How does a small helical protein hold a surface made mostly of loops? Such a site mixes exposed backbone, which needs hydrogen-bond partners, with charged side chains and nonpolar rings, so a binder must match several chemistries at close range. Here the site belongs to a YCII-related domain-containing protein from Nocardiaceae, and the design is a 91-residue minibinder. All structures and binding effects are computed estimates, untested by experiment.

Target sequence: MFVISSTYTRPLERGETVVTEHLAFLDQCYDAGRFIASGPRHPFTGGLIIARGDDENEVRALMGNDPMVREGVAHYDYLHFHPSRAVHPDLVES

Starting binder: SKYLEEQKKVMKEAFEEEAKKLSGEERKKAEKRYERYRKNLKRFNQEGMFPSIDEEEDISPEEKEALRRILERLFEHARAWAEREAAARRQ

Predicted complex (target, then binder):
């Protein structure tokens, strides 16, 4: 499982085309069961995503489809971890 | 919070810098818009984005650009705050 940290290169405005497209990309990933939770960081210089996956290269390839990455508005960093405790038992790595 | 108090101070300084060229009705409209943004900063922080500037009422193209410069100042403060916290943790 991955903690994915985004860093924005500029402030975001509601209703920007790239923001709307980014939210649609997130919806697709949630619908595919790829993301567990996500939201803005504090201070809001970026966001955080908890994502399924065991292969960092595969997760990086997925995130490369994010319009924010393509337009240079966000950069992603990746932290791989192995859940040993979770509210939902299906998140526990075994 | 200390972050929010600093953010409000930065916003006030940025607004005063942009408002120096405004007087009368234009300045009053800009002050009203500033107060609306200031009152909602906590909500914007939680949402991770600012409202649409293009949807602002009674705003000229020059005032849109001024508001964008103010938001950029707030973003740079957020980045500087994050860097200060990271540096403190390395100590």
């Amino acid at each position: 499982m991955f903690v994915i940290s985004s860093t924005y290169t500029r402030p975001l405005e509601r209703g920007e085309t790239v923001v709307t497209e980014h939210l649609a990309f997130l919806d697709q990933c949630y619908d595919a069961g790829r993301f567990i939770a996500s939201g803005p960081r504090h201070p809001f210089t970026g966001g955080l995503i908890i994502a399924r996956g065991d292969d960092e290269n595969e997760v990086r390839a997925l995130m490369g489809n994010d319009p924010m990455v393509r337009e240079g508005v966000a950069h992603y960093d990746y932290l791989h971890f192995h859940p040993s405790r979770a509210v939902h038992p299906d998140l526990v790595e075994s | 919070s200390k972050y929010l108090e600093e953010q409000k101070k930065v916003m006030k300084e940025a607004f005063e810098e942009e408002a120096k060229k405004l007087s009368g009705e234009e300045r009053k409209k800009a002050e009203k818009r500033y107060e609306r943004y200031r009152k909602n900063l906590k909500r914007f922080n939680q949402e991770g984005m600012f409202p649409s500037i293009d949807e602002e009422e009674d705003i000229s193209p020059e005032e849109k650009e001024a508001l964008r410069r103010i938001l950029e100042r707030l973003f740079e403060h957020a980045r500087a705050w994050a860097e200060r916290e990271a540096a403190a943790r390395r100590q």

The site centers on two target stretches, Tyr8 to Arg14 and Pro40 to Thr45. Each variant changes binder residues in the current lead, which at first is the starting design.

Does p.Met49Phe + p.Arg79Tyr give the target a stronger partner? No, a much weaker one is predicted. In the lead, the binder's loop residue Met49 rests against target Leu12, Arg14 and Val19, while Arg79 in helix 3 meets target Thr45. The variant cannot be placed reliably. Rigid rings may fit poorly where flexible chains did, but either change could be responsible.

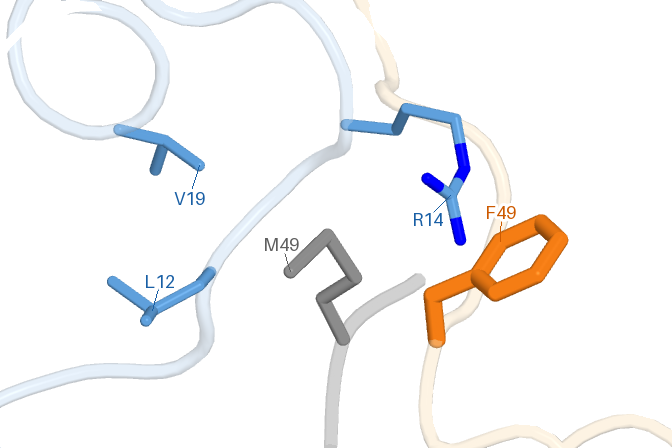
The p.Met49Phe change near target Leu12, Arg14 and Val19, overlaid on the earlier pose, with the old side chain gray, the new one orange and target residues blue. In every panel, a dashed line is a polar contact in that particular model; the text counts only contacts that most of the models share.

Would p.Phe50Trp + p.Phe75His strengthen the binder's grip? Yes, modeled binding strengthens. In the binder's loop, Trp50 keeps phenylalanine's contacts with target Pro11 and Phe44 and its backbone hydrogen bonds to Leu12 and Arg14, and also reaches Glu13. In helix 3, His75 gives up packing with target Thr9 and Thr45 but stays against Tyr8, Arg10 and Pro11, adding a hydrogen bond to the Tyr8 backbone. A broader ring and a polar ring may together outweigh the lost contacts, which include binder Met49 with target Leu12 and binder Ala82 with target Pro43. Both changes carry forward.

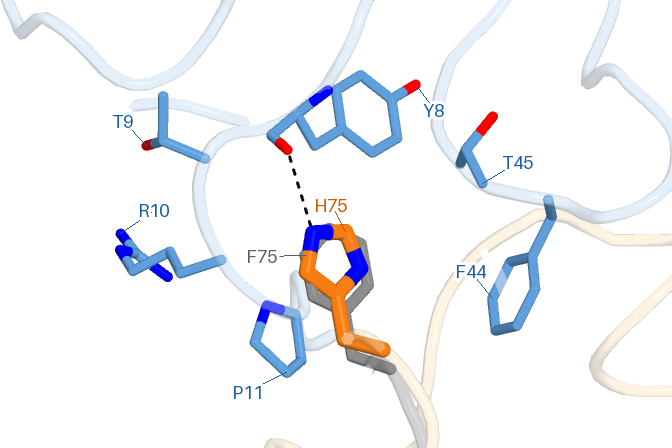
The p.Phe75His change beside target Tyr8, Thr9, Arg10, Pro11 and Thr45.

If p.Tyr3Asp + p.Ala78Ile were adopted, would they be worth keeping? No, predicted binding declines. In helix 1, Asp3 hydrogen-bonds to target His42 but loses tyrosine's packing against His42 and Pro43. In helix 3, Ile78 presses on target Pro43 and Thr45, which alanine only grazed. That extra contact may not repay the missing ring.

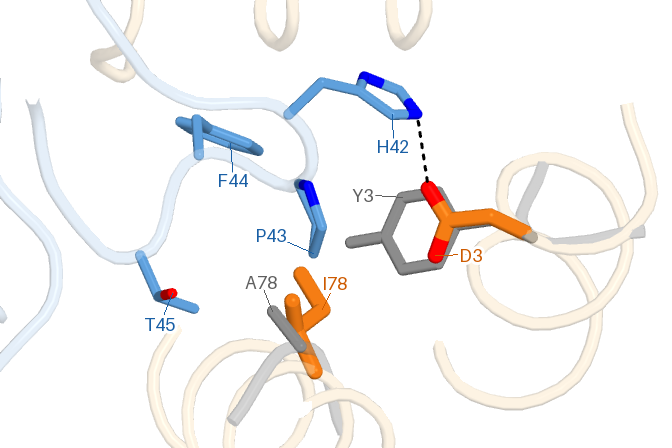
The p.Tyr3Asp and p.Ala78Ile changes near target His42, Pro43 and Thr45.

Does the p.Ala78Ser + p.Arg79Leu variant lose or gain affinity? It gains a great deal in the prediction. Ser78 only brushes target Pro43, Phe44 and Thr45, while Leu79 takes over arginine's contact with Thr45. Elsewhere, binder Tyr3 gains a hydrogen bond to the target's Phe44 backbone, and binder Ala82 returns to Pro43. A small residue beside an uncharged one may let the helices settle better, though neither change is tested alone. This becomes the current lead.

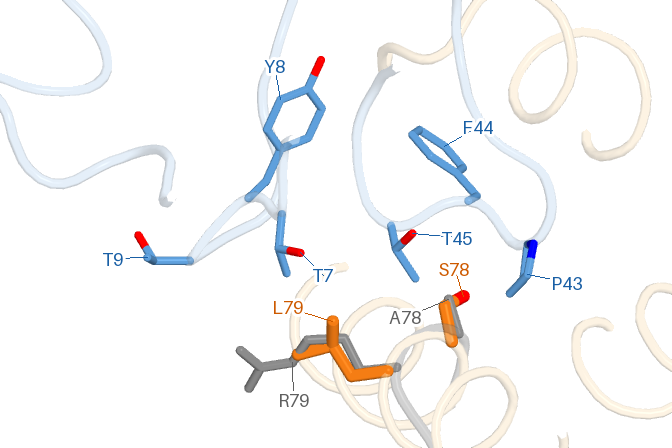
The p.Ala78Ser and p.Arg79Leu changes near target Pro43, Phe44 and Thr45.

Does p.Phe44Met + p.Arg68Met make a stronger partner than this lead? No, the computed binding is far weaker. The binder's own residue 44, in helix 2, hardly meets the target's Phe44 before or after. In helix 3, Arg68 forms a salt bridge with target Glu13 that neutral methionine cannot make, a likely source of the loss.

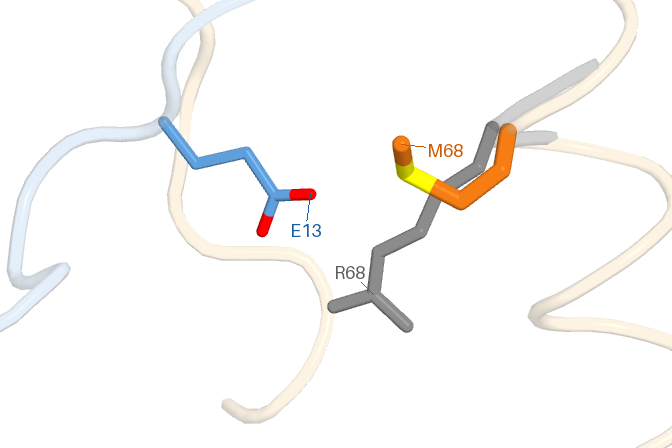
The p.Arg68Met change beside target Glu13.

Would p.His75Val + p.Ala82Tyr tighten the hold? No, the modeled hold weakens sharply. Val75 still touches target Arg10 and Pro11 but loses Thr45 and Tyr8, having no side-chain group for the hydrogen bond. Tyr82 leaves alanine's place against target Pro43 and merely skims Arg41. Binder Tyr3 also loses its hydrogen bond.

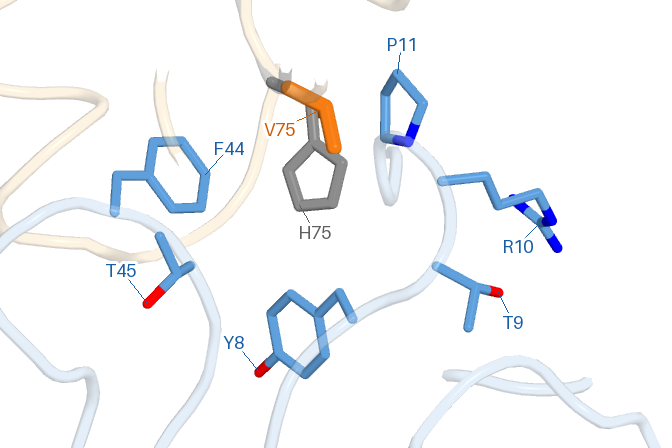
The p.His75Val change near target Tyr8, Arg10, Pro11 and Thr45.

Would p.Tyr3Leu + p.Ser52Thr be worth adopting? No, expected binding falls steeply. Leu3 preserves packing on target His42 and Pro43 but lacks a hydroxyl for the Phe44 backbone. In the loop, where serine made only glancing contacts, Thr52 touches target Gly15 and hydrogen-bonds to its backbone, while binder Trp50 slips off target Leu12. The new bond apparently fails to offset these losses.

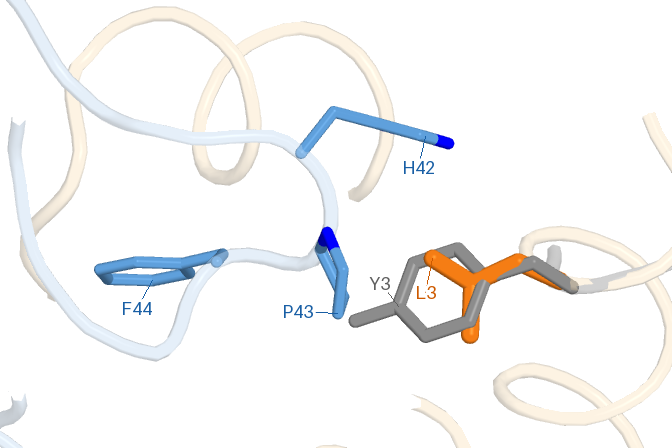
The p.Tyr3Leu change near target His42, Pro43 and Phe44.

Does p.Trp50Leu + p.Pro51His lose or gain affinity? It is predicted to lose heavily, with no dependable bound arrangement. The lead's Trp50 spans target Pro11, Leu12, Glu13 and Phe44, and leucine offers less surface. Pro51 contacts little, but its constrained backbone may shape the binder's loop.

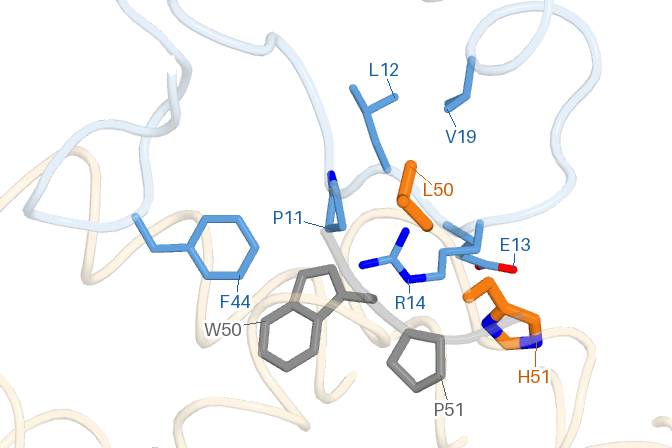
The p.Trp50Leu and p.Pro51His changes, overlaid on the earlier pose, near target Pro11 to Arg14 and Phe44.

Does p.Tyr3Arg + p.Arg68His offer the target a stronger partner? No, a far weaker one in the model. Arg3 still lies against target His42 and Pro43, but its hydrogen bond goes to the His42 backbone instead of Phe44. His68 reduces the salt bridge with target Glu13 to a hydrogen bond. Binder Trp81 and Ala82 leave target Pro43, and binder Arg43 approaches target Arg14, where like charges may repel.

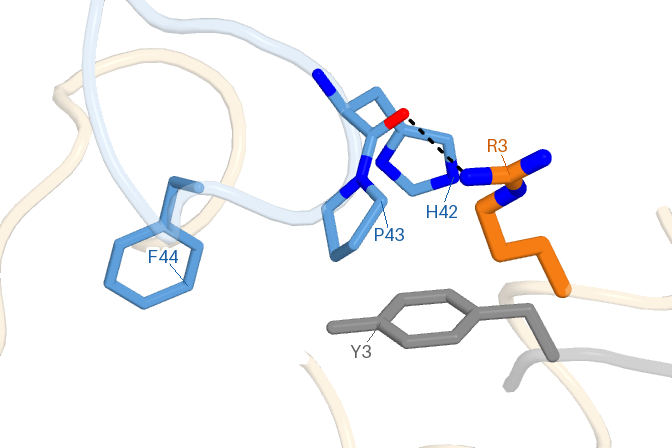
The p.Tyr3Arg change near target His42, Pro43 and Phe44.

Would p.His75Asn + p.Ser78Ile strengthen the grip? No, the predicted grip is much weaker, and its geometry is uncertain. Asparagine is polar but lacks the ring that His75 sets against target Tyr8, Arg10, Pro11 and Thr45. Isoleucine adds bulk near target Pro43, although it fitted there in an earlier, also weaker, variant.

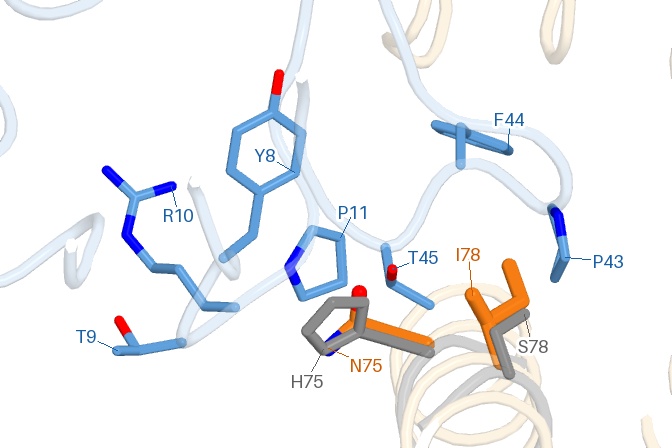
The p.His75Asn and p.Ser78Ile changes near target Tyr8 to Pro11 and Pro43 to Thr45.

If p.Glu47Tyr + p.His75Ala were adopted, would binding benefit? No, computed binding drops greatly, and no convincing complex emerges. Tyrosine removes the charge that Glu47, in helix 2, pairs with target Arg14. Alanine removes both the ring of His75 and its means of bonding to target Tyr8.

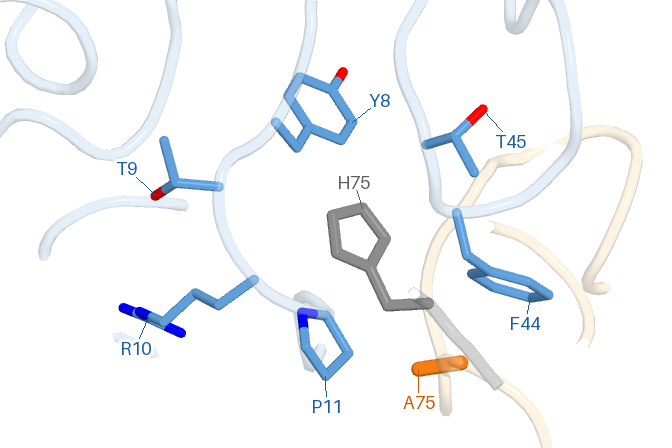
The p.His75Ala change near target Tyr8, Arg10, Pro11 and Thr45.

Does the p.Gln7Tyr + p.Asn45Val variant lose or gain affinity? It loses much of its predicted affinity. Tyr7 in helix 1 packs against target Phe44, which glutamine scarcely reached, and hydrogen-bonds to its backbone, as binder Ser78 now does too. Val45 in helix 2 keeps asparagine's contact with that residue. Binder Tyr3 loses its bond there and Trp50 loses target Leu12, but these exchanges do not clearly explain so large a drop.

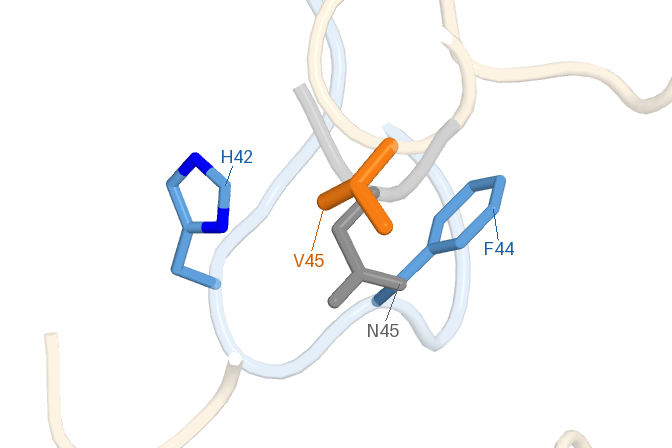
The p.Asn45Val change near target His42 and Phe44.

Does p.Glu47Lys + p.Ala82Ile produce a stronger partner? No, a weaker one is expected. Lys47 reverses the charge, forfeiting the salt bridge to target Arg14 and only brushing Pro40. Ile82 keeps alanine's contact with target Pro43 and adds Thr45, seemingly too little to compensate.

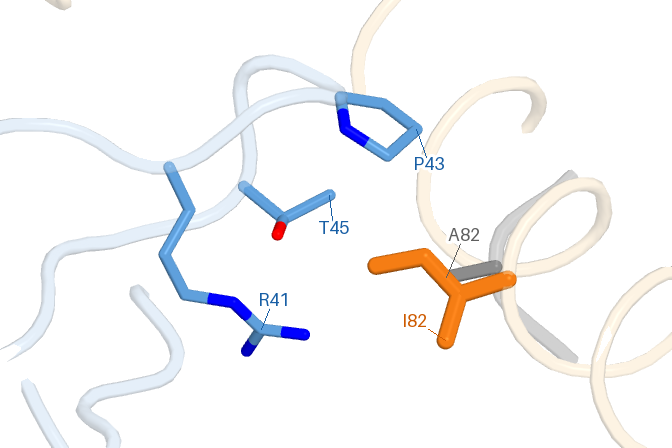
The p.Ala82Ile change near target Arg41, Pro43 and Thr45.

Would p.Trp50Asn + p.Ser78Tyr firm up the grip? No, modeled binding weakens severely, leaving no trustworthy placement. Small, polar asparagine is unlikely to cover target Pro11 and Phe44 as tryptophan does, and tyrosine may crowd the space beside target Pro43.

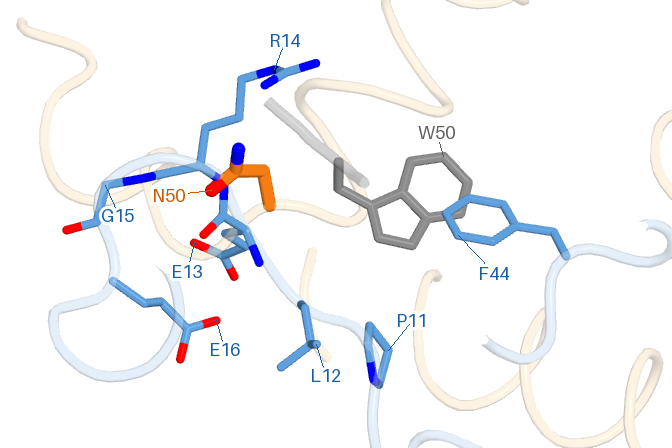
The p.Trp50Asn change, overlaid on the earlier pose, near target Pro11 to Arg14 and Phe44.

Would p.Arg68Leu + p.His75Gln be worth keeping? No, predicted binding declines greatly. Leu68 loses the salt bridge to target Glu13, and binder Trp50 also leaves that residue. Gln75 retains the hydrogen bond to the target's Tyr8 backbone but packs only against Arg10. Preserving that bond is evidently not enough here.

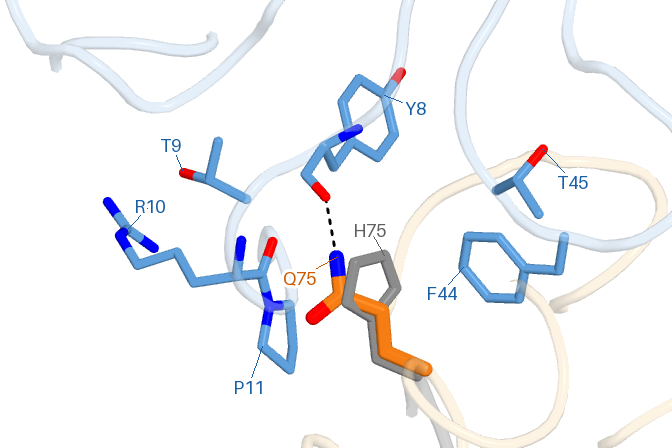
The p.His75Gln change near target Tyr8, Arg10, Pro11 and Thr45.

Does p.Gly48Gln + p.Pro51Gly lose or gain affinity? The model shows a large loss and cannot settle on a bound position. Both original loop residues touch the target only lightly, so their contacts explain little. Glycine permits unusual backbone angles and proline restricts motion, so replacing them may disturb the loop that presents Trp50.

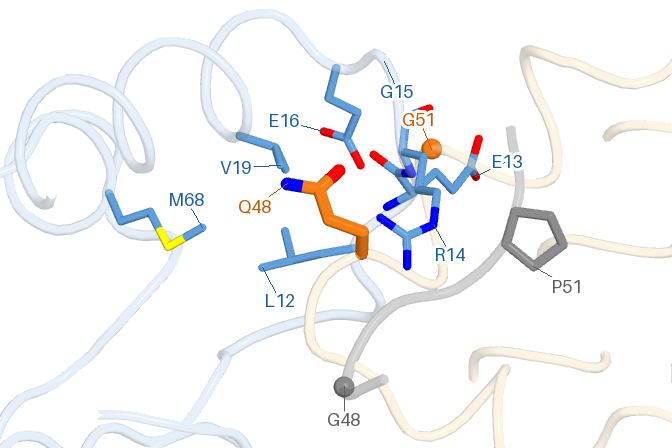
The p.Gly48Gln and p.Pro51Gly changes, overlaid on the earlier pose, near target Leu12 to Glu16.

The best design overall carries p.Phe50Trp + p.Phe75His + p.Ala78Ser + p.Arg79Leu. It is predicted to bind far better than the start, with a confidently modeled interface.

Final binder: SKYLEEQKKVMKEAFEEEAKKLSGEERKKAEKRYERYRKNLKRFNQEGMWPSIDEEEDISPEEKEALRRILERLHEHSLAWAEREAAARRQ

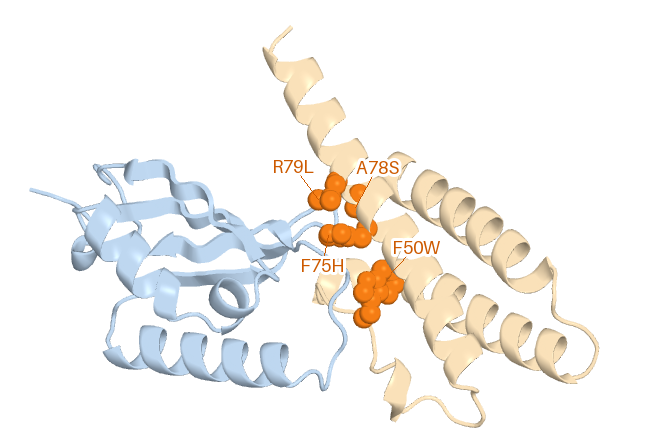
The final complex, with the target pale blue, the binder pale orange and side chains that differ from the start as orange spheres.

What, then, does this target want? Because the changes came in pairs, individual preferences remain inferences. The predictions favor a broad aromatic at binder position 50, on a loop whose backbone bonds to target Leu12 and Arg14, with Gly48, Met49 and Pro51 retained. They favor rings that also hydrogen-bond: histidine at 75 for the target's Tyr8 backbone and tyrosine at 3 for its Phe44 backbone. Binder Glu47 and Arg68 supply opposite charges for target Arg14 and Glu13. Against target Pro43 to Thr45, the preferred arrangement is small residues at 78 and 82, leucine at 79 and tryptophan at 81. The predictions argue against shrinking the rings, removing either salt bridge, adding bulk at 78 or 82, or trading established contacts for new ones nearby.